# Side-chain swaps in a minibinder against glyceraldehyde-3-phosphate dehydrogenase

The target was glyceraldehyde-3-phosphate dehydrogenase.

Target sequence, possibly a single domain: MTIIKAHIDHIEDLVPLFDGYRLFYKQRTDKEGAHHFLLERFKNKDSIIFLAYIDNKAVGFTQLYPLLSSVSMQPMYLLNDLFIDANYRSQGIGEALINKAKQLCIAENNKGLAIQTAHDNPAQHLYERLGFEKDPDLHFFWTTQ

Starting binder sequence: SRRAELDAVMRRVLEAGLARLRAAGGGVTEATLSREMGKVYRDHLLPYAEDEEAEERYERVREDVRRELQ

Folding the sequences together gives this model.
């Protein structure tokens, strides 16, 4: 298994995985929209994507969004996306991607890495095993709708 | 040496990139360049994924492929 920091040249390998991530969250398939969204991330350099390969096949990704902590006066990352091809799950790929994100946080000497998930998502057990702690603060969202 | 290894793999990347884009035809656009060079990266550069020098040299080779075929 090889994990790379994705380059714009990997966008074709990323699109099916990103579309699959959106399907998991009950969105309709939209590979053209996924391509456009990912292209904008590479052009604007406003995210970091790690892409996992097994036998030269792209099998999973994670996407990090830069954040800032005002209280700590430090940068940090939000691990916003994590998705593994259904045929490659339970092989430690998700853990490897998260550990790559942790290594980035350490290398940049930043505050750390935040993950958000539904309270009933079993991935929370993976996060706790990897040393994440539940945040006591509430998360509220207001829609422009 | 490490440098000689990187020199050899980057020559293979350049040769593979030129070969793929010539075979694809239709001129070089950013979309075609990105697609074909992504395949070259996957085929040749995955062992070097954590090497910052390899990434910098890839960027230069990628630009050389574009310029050679324009």
């Amino acid at each position: 298994m090889t994990i790379i920091k994705a380059h714009i040249d990997h966008i074709e390998d990323l699109v099916p995985l990103f579309d699959g991530y959106r399907l998991f969250y009950k969105q309709r398939t939209d590979k053209e929209g996924a391509h456009h969204f990912l292209l904008e991330r590479f052009k604007n350099k406003d995210s970091i994507i790690f892409l996992a390969y097994i036998d030269n096949k792209a099998v999973g990704f994670t996407q990090l969004y830069p954040l800032l902590s005002s209280v700590s006066m430090q940068p940090m990352y939000l691990l916003n996306d994590l998705f593994i091809d259904a045929n490659y799950r339970s092989q430690g790929i998700g853990e490897a991607l998260i550990n790559k994100a942790k290594q980035l946080c350490i290398a940049e000497n930043n505050k750390g890495l935040a993950i958000q998930t539904a309270h009933d998502n079993p991935a929370q057990h993976l996060y706790e095993r990897l040393g994440f702690e539940k945040d006591p603060d509430l998360h509220f969202f207001w829609t422009t709708q | 040496s490490r440098r000689a290894e990187l020199d050899a793999v980057m020559r293979r990347v350049l040769e593979a990139g030129l070969a793929r884009l010539r075979a694809a035809g239709g001129g070089v656009t950013e979309a075609t360049l990105s697609r074909e060079m992504g395949k070259v990266y996957r085929d040749h550069l995955l062992p070097y994924a954590e090497d910052e020098e390899a990434e910098e040299r890839y960027e230069r080779v990628r630009e050389d492929v574009r310029r050679e075929l324009q």

All structures and outcomes were computed rather than measured, and each effect came from comparing predicted interfaces.

## L46K

The first candidate placed lysine at L46, a residue in the binder's second helix that rested against target Y53. Relative to the starting design, the swap made the predicted interaction much weaker. The binder could no longer be placed reliably, probably because a charged side chain was a poor substitute for leucine against an aromatic ring.

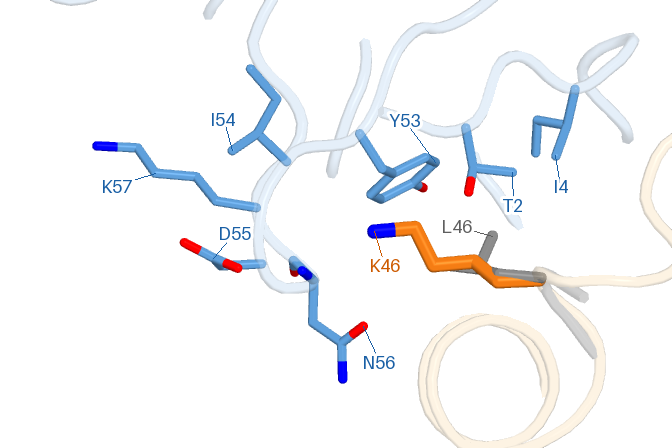
L46K overlaid on the earlier pose near target I4, Y53 and N56, with the old side chain gray, the new one orange and target residues blue. Here and below, any dashes link polar atoms that lie close in one sampled model; some don't hold up in repeat predictions, and the text doesn't count them.

## G38I, E59N and R62N

Binder G38 grazed target D9. In the third helix, E59 hydrogen-bonded to target H7, while R62 lay against H7 and formed a salt bridge with D9. After the three swaps, predicted affinity was much lower, and no dependable complex emerged. Crowding at position 38 or loss of the charge pair could have been responsible, but the effects were not separated.

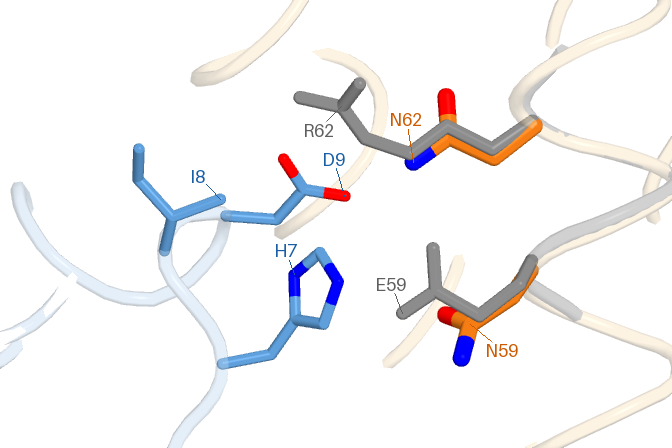
R62N and E59N overlaid on the earlier pose beside target H7, I8 and D9.

## S34D, D43E and L46R

Binder S34 hydrogen-bonded to target D9 and the backbone of I8, D43 brushed target N56, and L46 leaned on target Y53. With S34D, D43E and L46R, binding was expected to be far poorer. The binder's position became uncertain. Repulsion between the new aspartate and target D9 was one plausible cause, and a charge at position 46 was another.

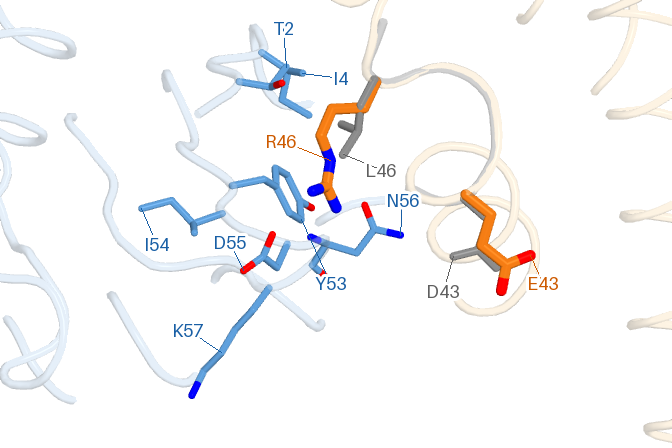
L46R and D43E superimposed on the earlier pose near target Y53 and N56.

## E59V

This candidate changed only binder E59, which lay against target H7 and hydrogen-bonded to it. Relative to the starting design, still the best design so far, E59V made the predicted interaction stronger, and it was carried forward. Valine made no lasting target contact, but binder Y41 now reached H7. The glutamate's bond was apparently dispensable, and its removal may have let neighbouring residues settle more favorably.

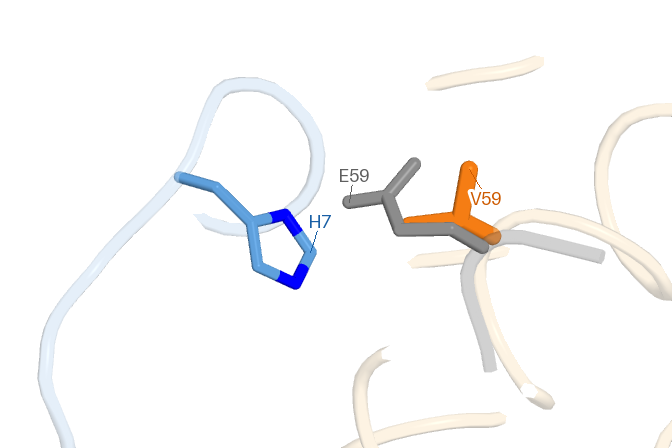
E59V beside target H7.

## E55Q

Glutamine replaced E55, a third-helix residue in marginal contact with target H7. After the swap, computed affinity was lower than for the best design so far. Q55 found no steady partner, and binder Y41 lost its contact with H7. That indirect loss may have contributed, since nothing was gained in exchange.

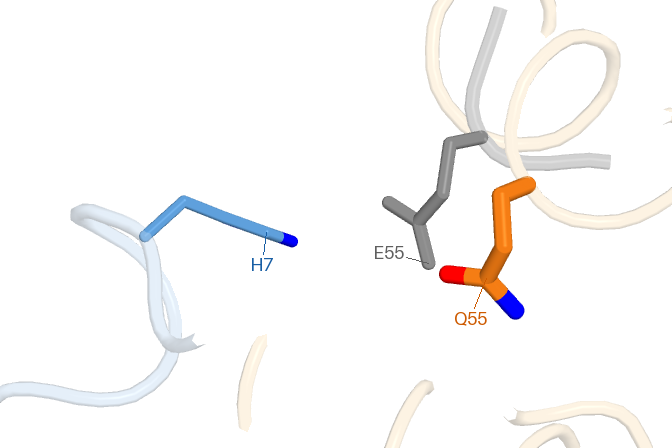
E55Q beside target H7.

## V13E, M37N and H44K

Of these three binder positions, only M37 approached the target, lightly touching D9. With all three swaps, binding was expected to be better, and they were retained.

N37 fitted against target D9, while E13 and K44 made no steady target contact. Binder R35 gained a salt bridge to target E12, E55 met target K5, and R62 shifted its packing from target D9 to H7. Binder Y41 lost target H7, and E50 lost its salt bridge to target K100. A small polar amide plausibly suited D9 better than methionine did, although no single swap could be credited.

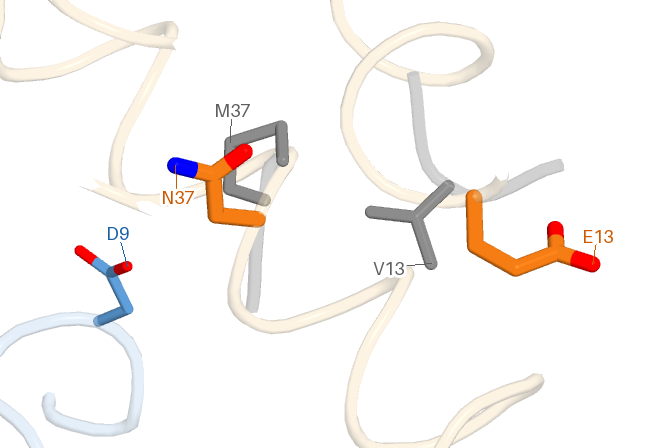
M37N and V13E, shown with target D9.

## R42I and R62K

Both binder arginines formed salt bridges, R42 with target D13 and R62 with target D9. R42 also lay along target Y53 and N56, and R62 along H7. Relative to the best design so far, these swaps made the modelled interaction much weaker, leaving no trustworthy arrangement of the chains. Isoleucine could not pair with D13, and lysine kept the charge but not arginine's reach or hydrogen-bonding geometry, so either swap might have done the damage.

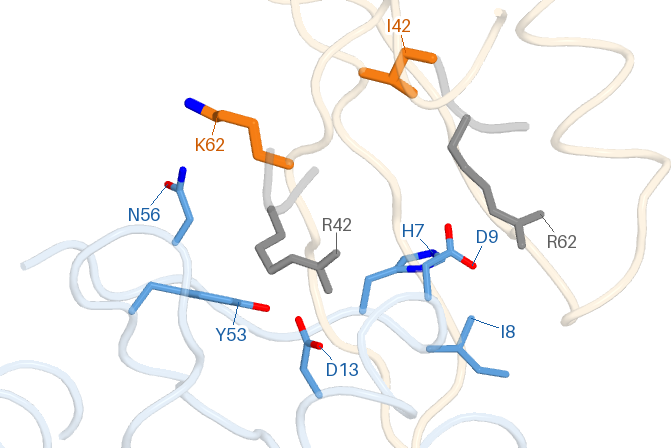
R42I and R62K overlaid on the earlier pose near target H7, D9, D13, Y53 and N56.

## L46Q, A49F and E50R

Binder L46 sat against target Y53, A49 skimmed target T2 and I4, and the loop residue E50 just reached T2. After these swaps, predicted affinity was far lower. No binding mode was well supported. A polar residue at 46 echoed the earlier losses there, though the bulky phenylalanine or the charge reversal could also have mattered.

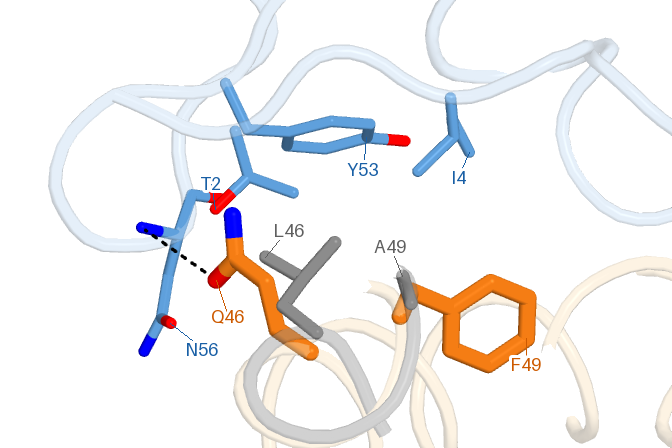
L46Q and A49F near target T2, I4, Y53 and N56.

## Y41F and E50S

The ring of binder Y41 rested on target I4 and H10, whereas E50 made only glancing contact with target T2. With Y41F and E50S, binding was predicted to be better, and both swaps were carried forward. F41 and S50 kept their predecessors' contacts, and binder N37 gained a hydrogen bond to target D9. The tyrosine hydroxyl thus seemed unnecessary, and a less polar ring may have suited I4, but the share owed to E50S remained unknown.

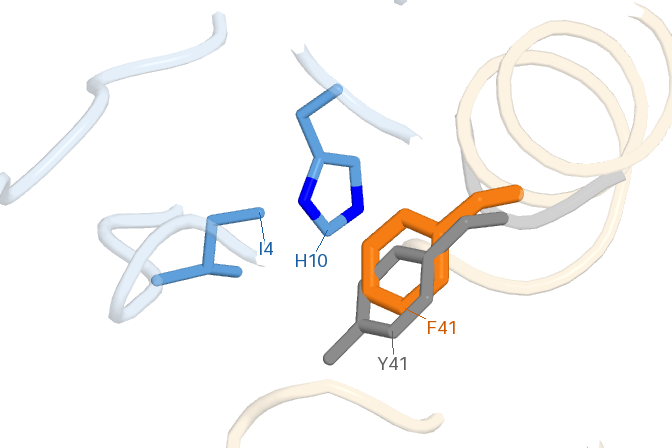
Y41F beside target I4 and H10.

## G38S, S50A and Y58W

Binder G38 and S50 lay at the edge of contact with target D9 and T2, respectively. Y58 pressed against target H7 and D9 and hydrogen-bonded to the latter. Relative to the best design so far, the swaps made the predicted interaction much weaker, and the binder had no reliable placement. Tryptophan was larger and lacked tyrosine's hydroxyl, a possible explanation, although position 38 may also have had no room for a side chain.

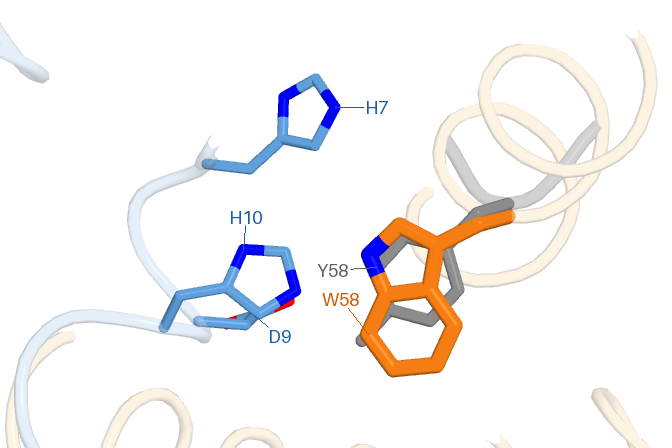
Y58W near target H7, D9 and H10.

## D43E and E55Q

By this stage binder D43 had no lasting target contact, while E55 lay against target K5 and formed a salt bridge with it. After D43E and E55Q, computed affinity was about the same, and neither swap was kept.

E43 remained unengaged, but Q55 hydrogen-bonded to the backbone of target I3 and K5 and touched I4. Binder S34 regained its bond to the target I8 backbone, and V59 met target H7. Against this, N37 lost its bond to target D9 and Y58 lost contact with H7. The gains and losses appeared to cancel.

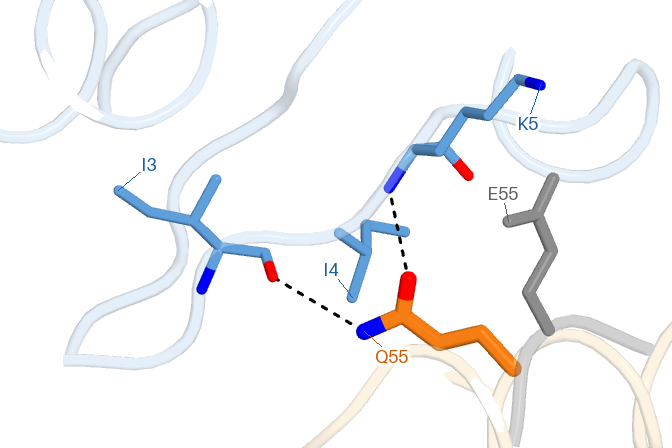
E55Q beside target I3, I4 and K5.

## S34K, R35N and L46S

Binder S34 hydrogen-bonded to target D9, R35 now only brushed target E12, and L46 covered target Y53 and N56. With these swaps, binding was expected to be far poorer. The chains had no convincing fit. Serine at 46 probably gave up useful nonpolar surface, and lysine may have been too long for position 34 despite the nearby acid, but neither effect was isolated.

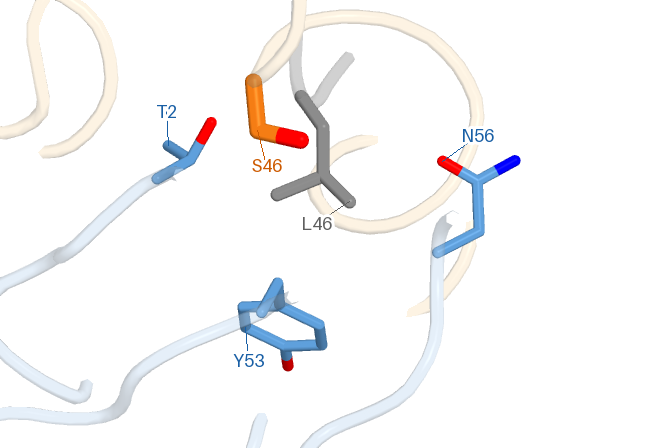
L46S superimposed on the earlier pose near target T2, Y53 and N56.

## E55Q in the F41 background

This candidate applied E55Q alone, replacing the binder glutamate that paired with target K5. Relative to the best design so far, the predicted interaction was neither clearly stronger nor weaker, and E55 stayed. Q55 again bonded to the backbone of target I3 and K5, and the other contact shifts also recurred, suggesting that D43E had contributed little. The same swap had been harmful earlier, perhaps because glutamine had then found no compensating partners.

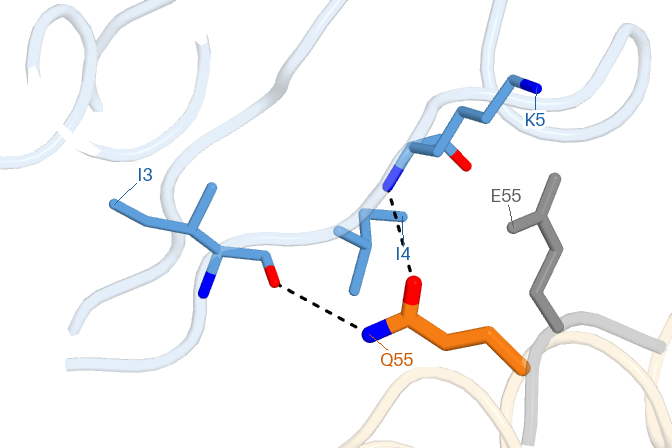
E55Q as a single swap, with target I3, I4 and K5.

## D43T, E55D and Y58Q

Binder D43 had no steady partner, E55 paired with target K5, and Y58 engaged target H7 and D9. After the three swaps, predicted affinity was much lower, and the bound geometry was unresolved. Losing the ring at 58 was a plausible cause, and the shorter aspartate at 55 may also have fallen short of K5.

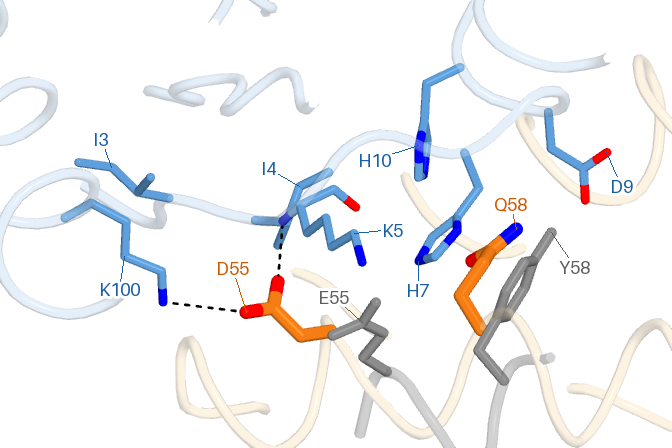
E55D and Y58Q near target K5, H7, D9 and H10.

## F41H

Histidine replaced binder F41, which rested on target I4 and H10. With this swap, binding was expected to be far poorer. H41 kept both contacts and even added a hydrogen bond to H10, but binder N37 lost its bond to target D9 and E55 its salt bridge to target K5. Together with the tyrosine and phenylalanine candidates, this suggested that a hydrophobic ring mattered more here than an extra polar bond.

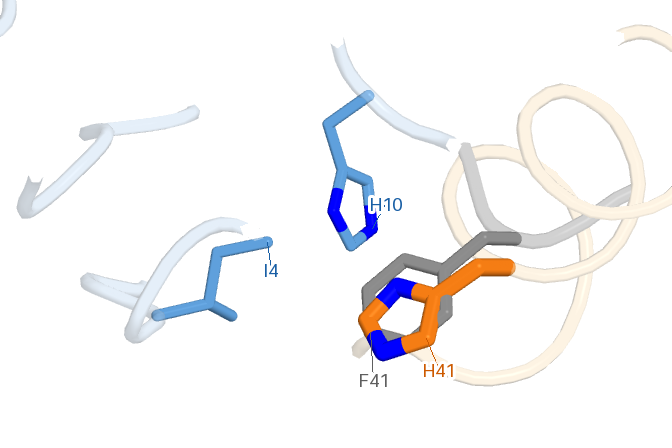
F41H beside target I4 and H10.

## S34H, Y58N and V59H

Binder S34 and Y58 both hydrogen-bonded to target D9. Y58 also lay against target H7, which V59 scarcely reached. Relative to the best design so far, these swaps made the modelled interaction much weaker, with no credible docking arrangement. Replacing two partners of D9 at once probably disrupted the bonding around it, though the individual costs were unknown.

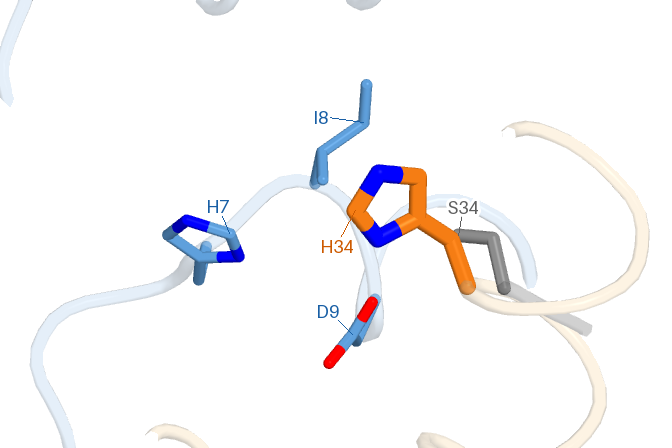
S34H near target H7, I8 and D9.

## L46I and E55Q

Binder L46 contacted target Y53 and N56, and E55 paired with target K5. After L46I and E55Q, predicted affinity was about the same, and the best design so far was unchanged.

I46 kept both partners and added target T2, while binder F41 gained contact with target Y53 and R42 lost it. Q55 brought its familiar backbone bonds and accompanying shifts. Because E55Q alone had been neutral in this background, isoleucine appeared to be tolerated, presumably because it preserved leucine's size and nonpolar character.

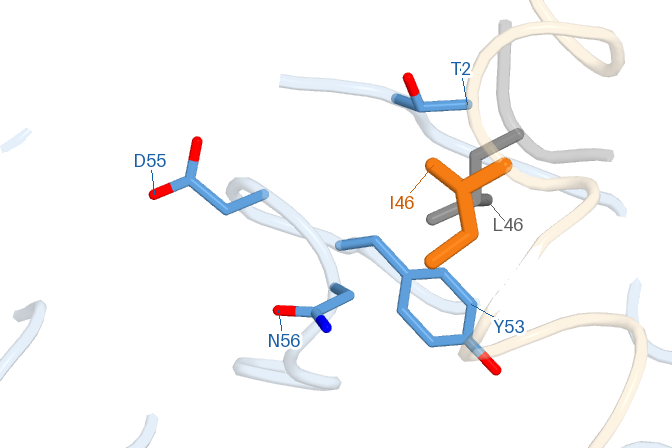
L46I near target T2, Y53 and N56.

## V13E, M37N, Y41F, H44K, E50S and E59V combined

The best design overall was the candidate that added Y41F and E50S to the previously retained E59V, V13E, M37N and H44K. It was predicted to bind far better than the starting design, and its interface was modelled with confidence.

Final binder sequence: SRRAELDAVMRRELEAGLARLRAAGGGVTEATLSRENGKVFRDKLLPYASDEEAEERYVRVREDVRRELQ

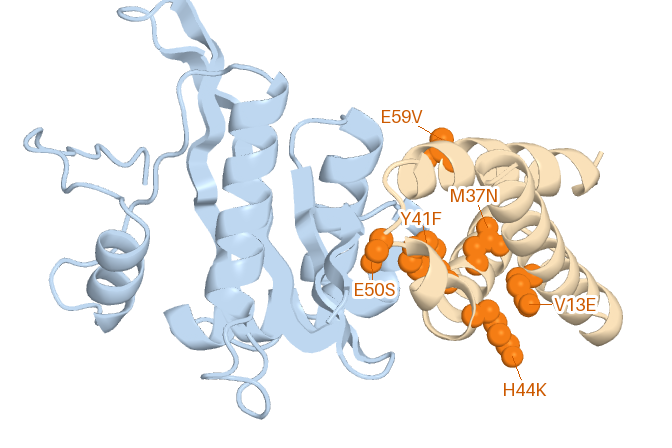
The whole final complex, with the target pale blue, the binder pale orange and side chains that differ from the start as orange spheres.

The predictions favored a binder whose second and third helices surrounded target D9 with hydrogen-bond donors: a small serine at 34, asparagine at 37, tyrosine at 58 and arginine at 62, the last two also lying against target H7. The favored design paired binder R42 with target D13 and binder E55 with target K5, although glutamine at 55 served comparably once it could reach the target backbone. Apart from position 55, these preferences rested on grouped swaps and modelled contacts.

The clearest preferences were nonpolar: a hydrophobic ring at binder 41 against target I4 and H10, leucine or isoleucine at 46 against target Y53, and valine over glutamate at 59. The predictions argued directly against histidine at 41 and lysine at 46. Less directly, they argued against other polar residues at 46, larger or charged residues at 34, replacement of G38, and loss of R42, Y58 or R62.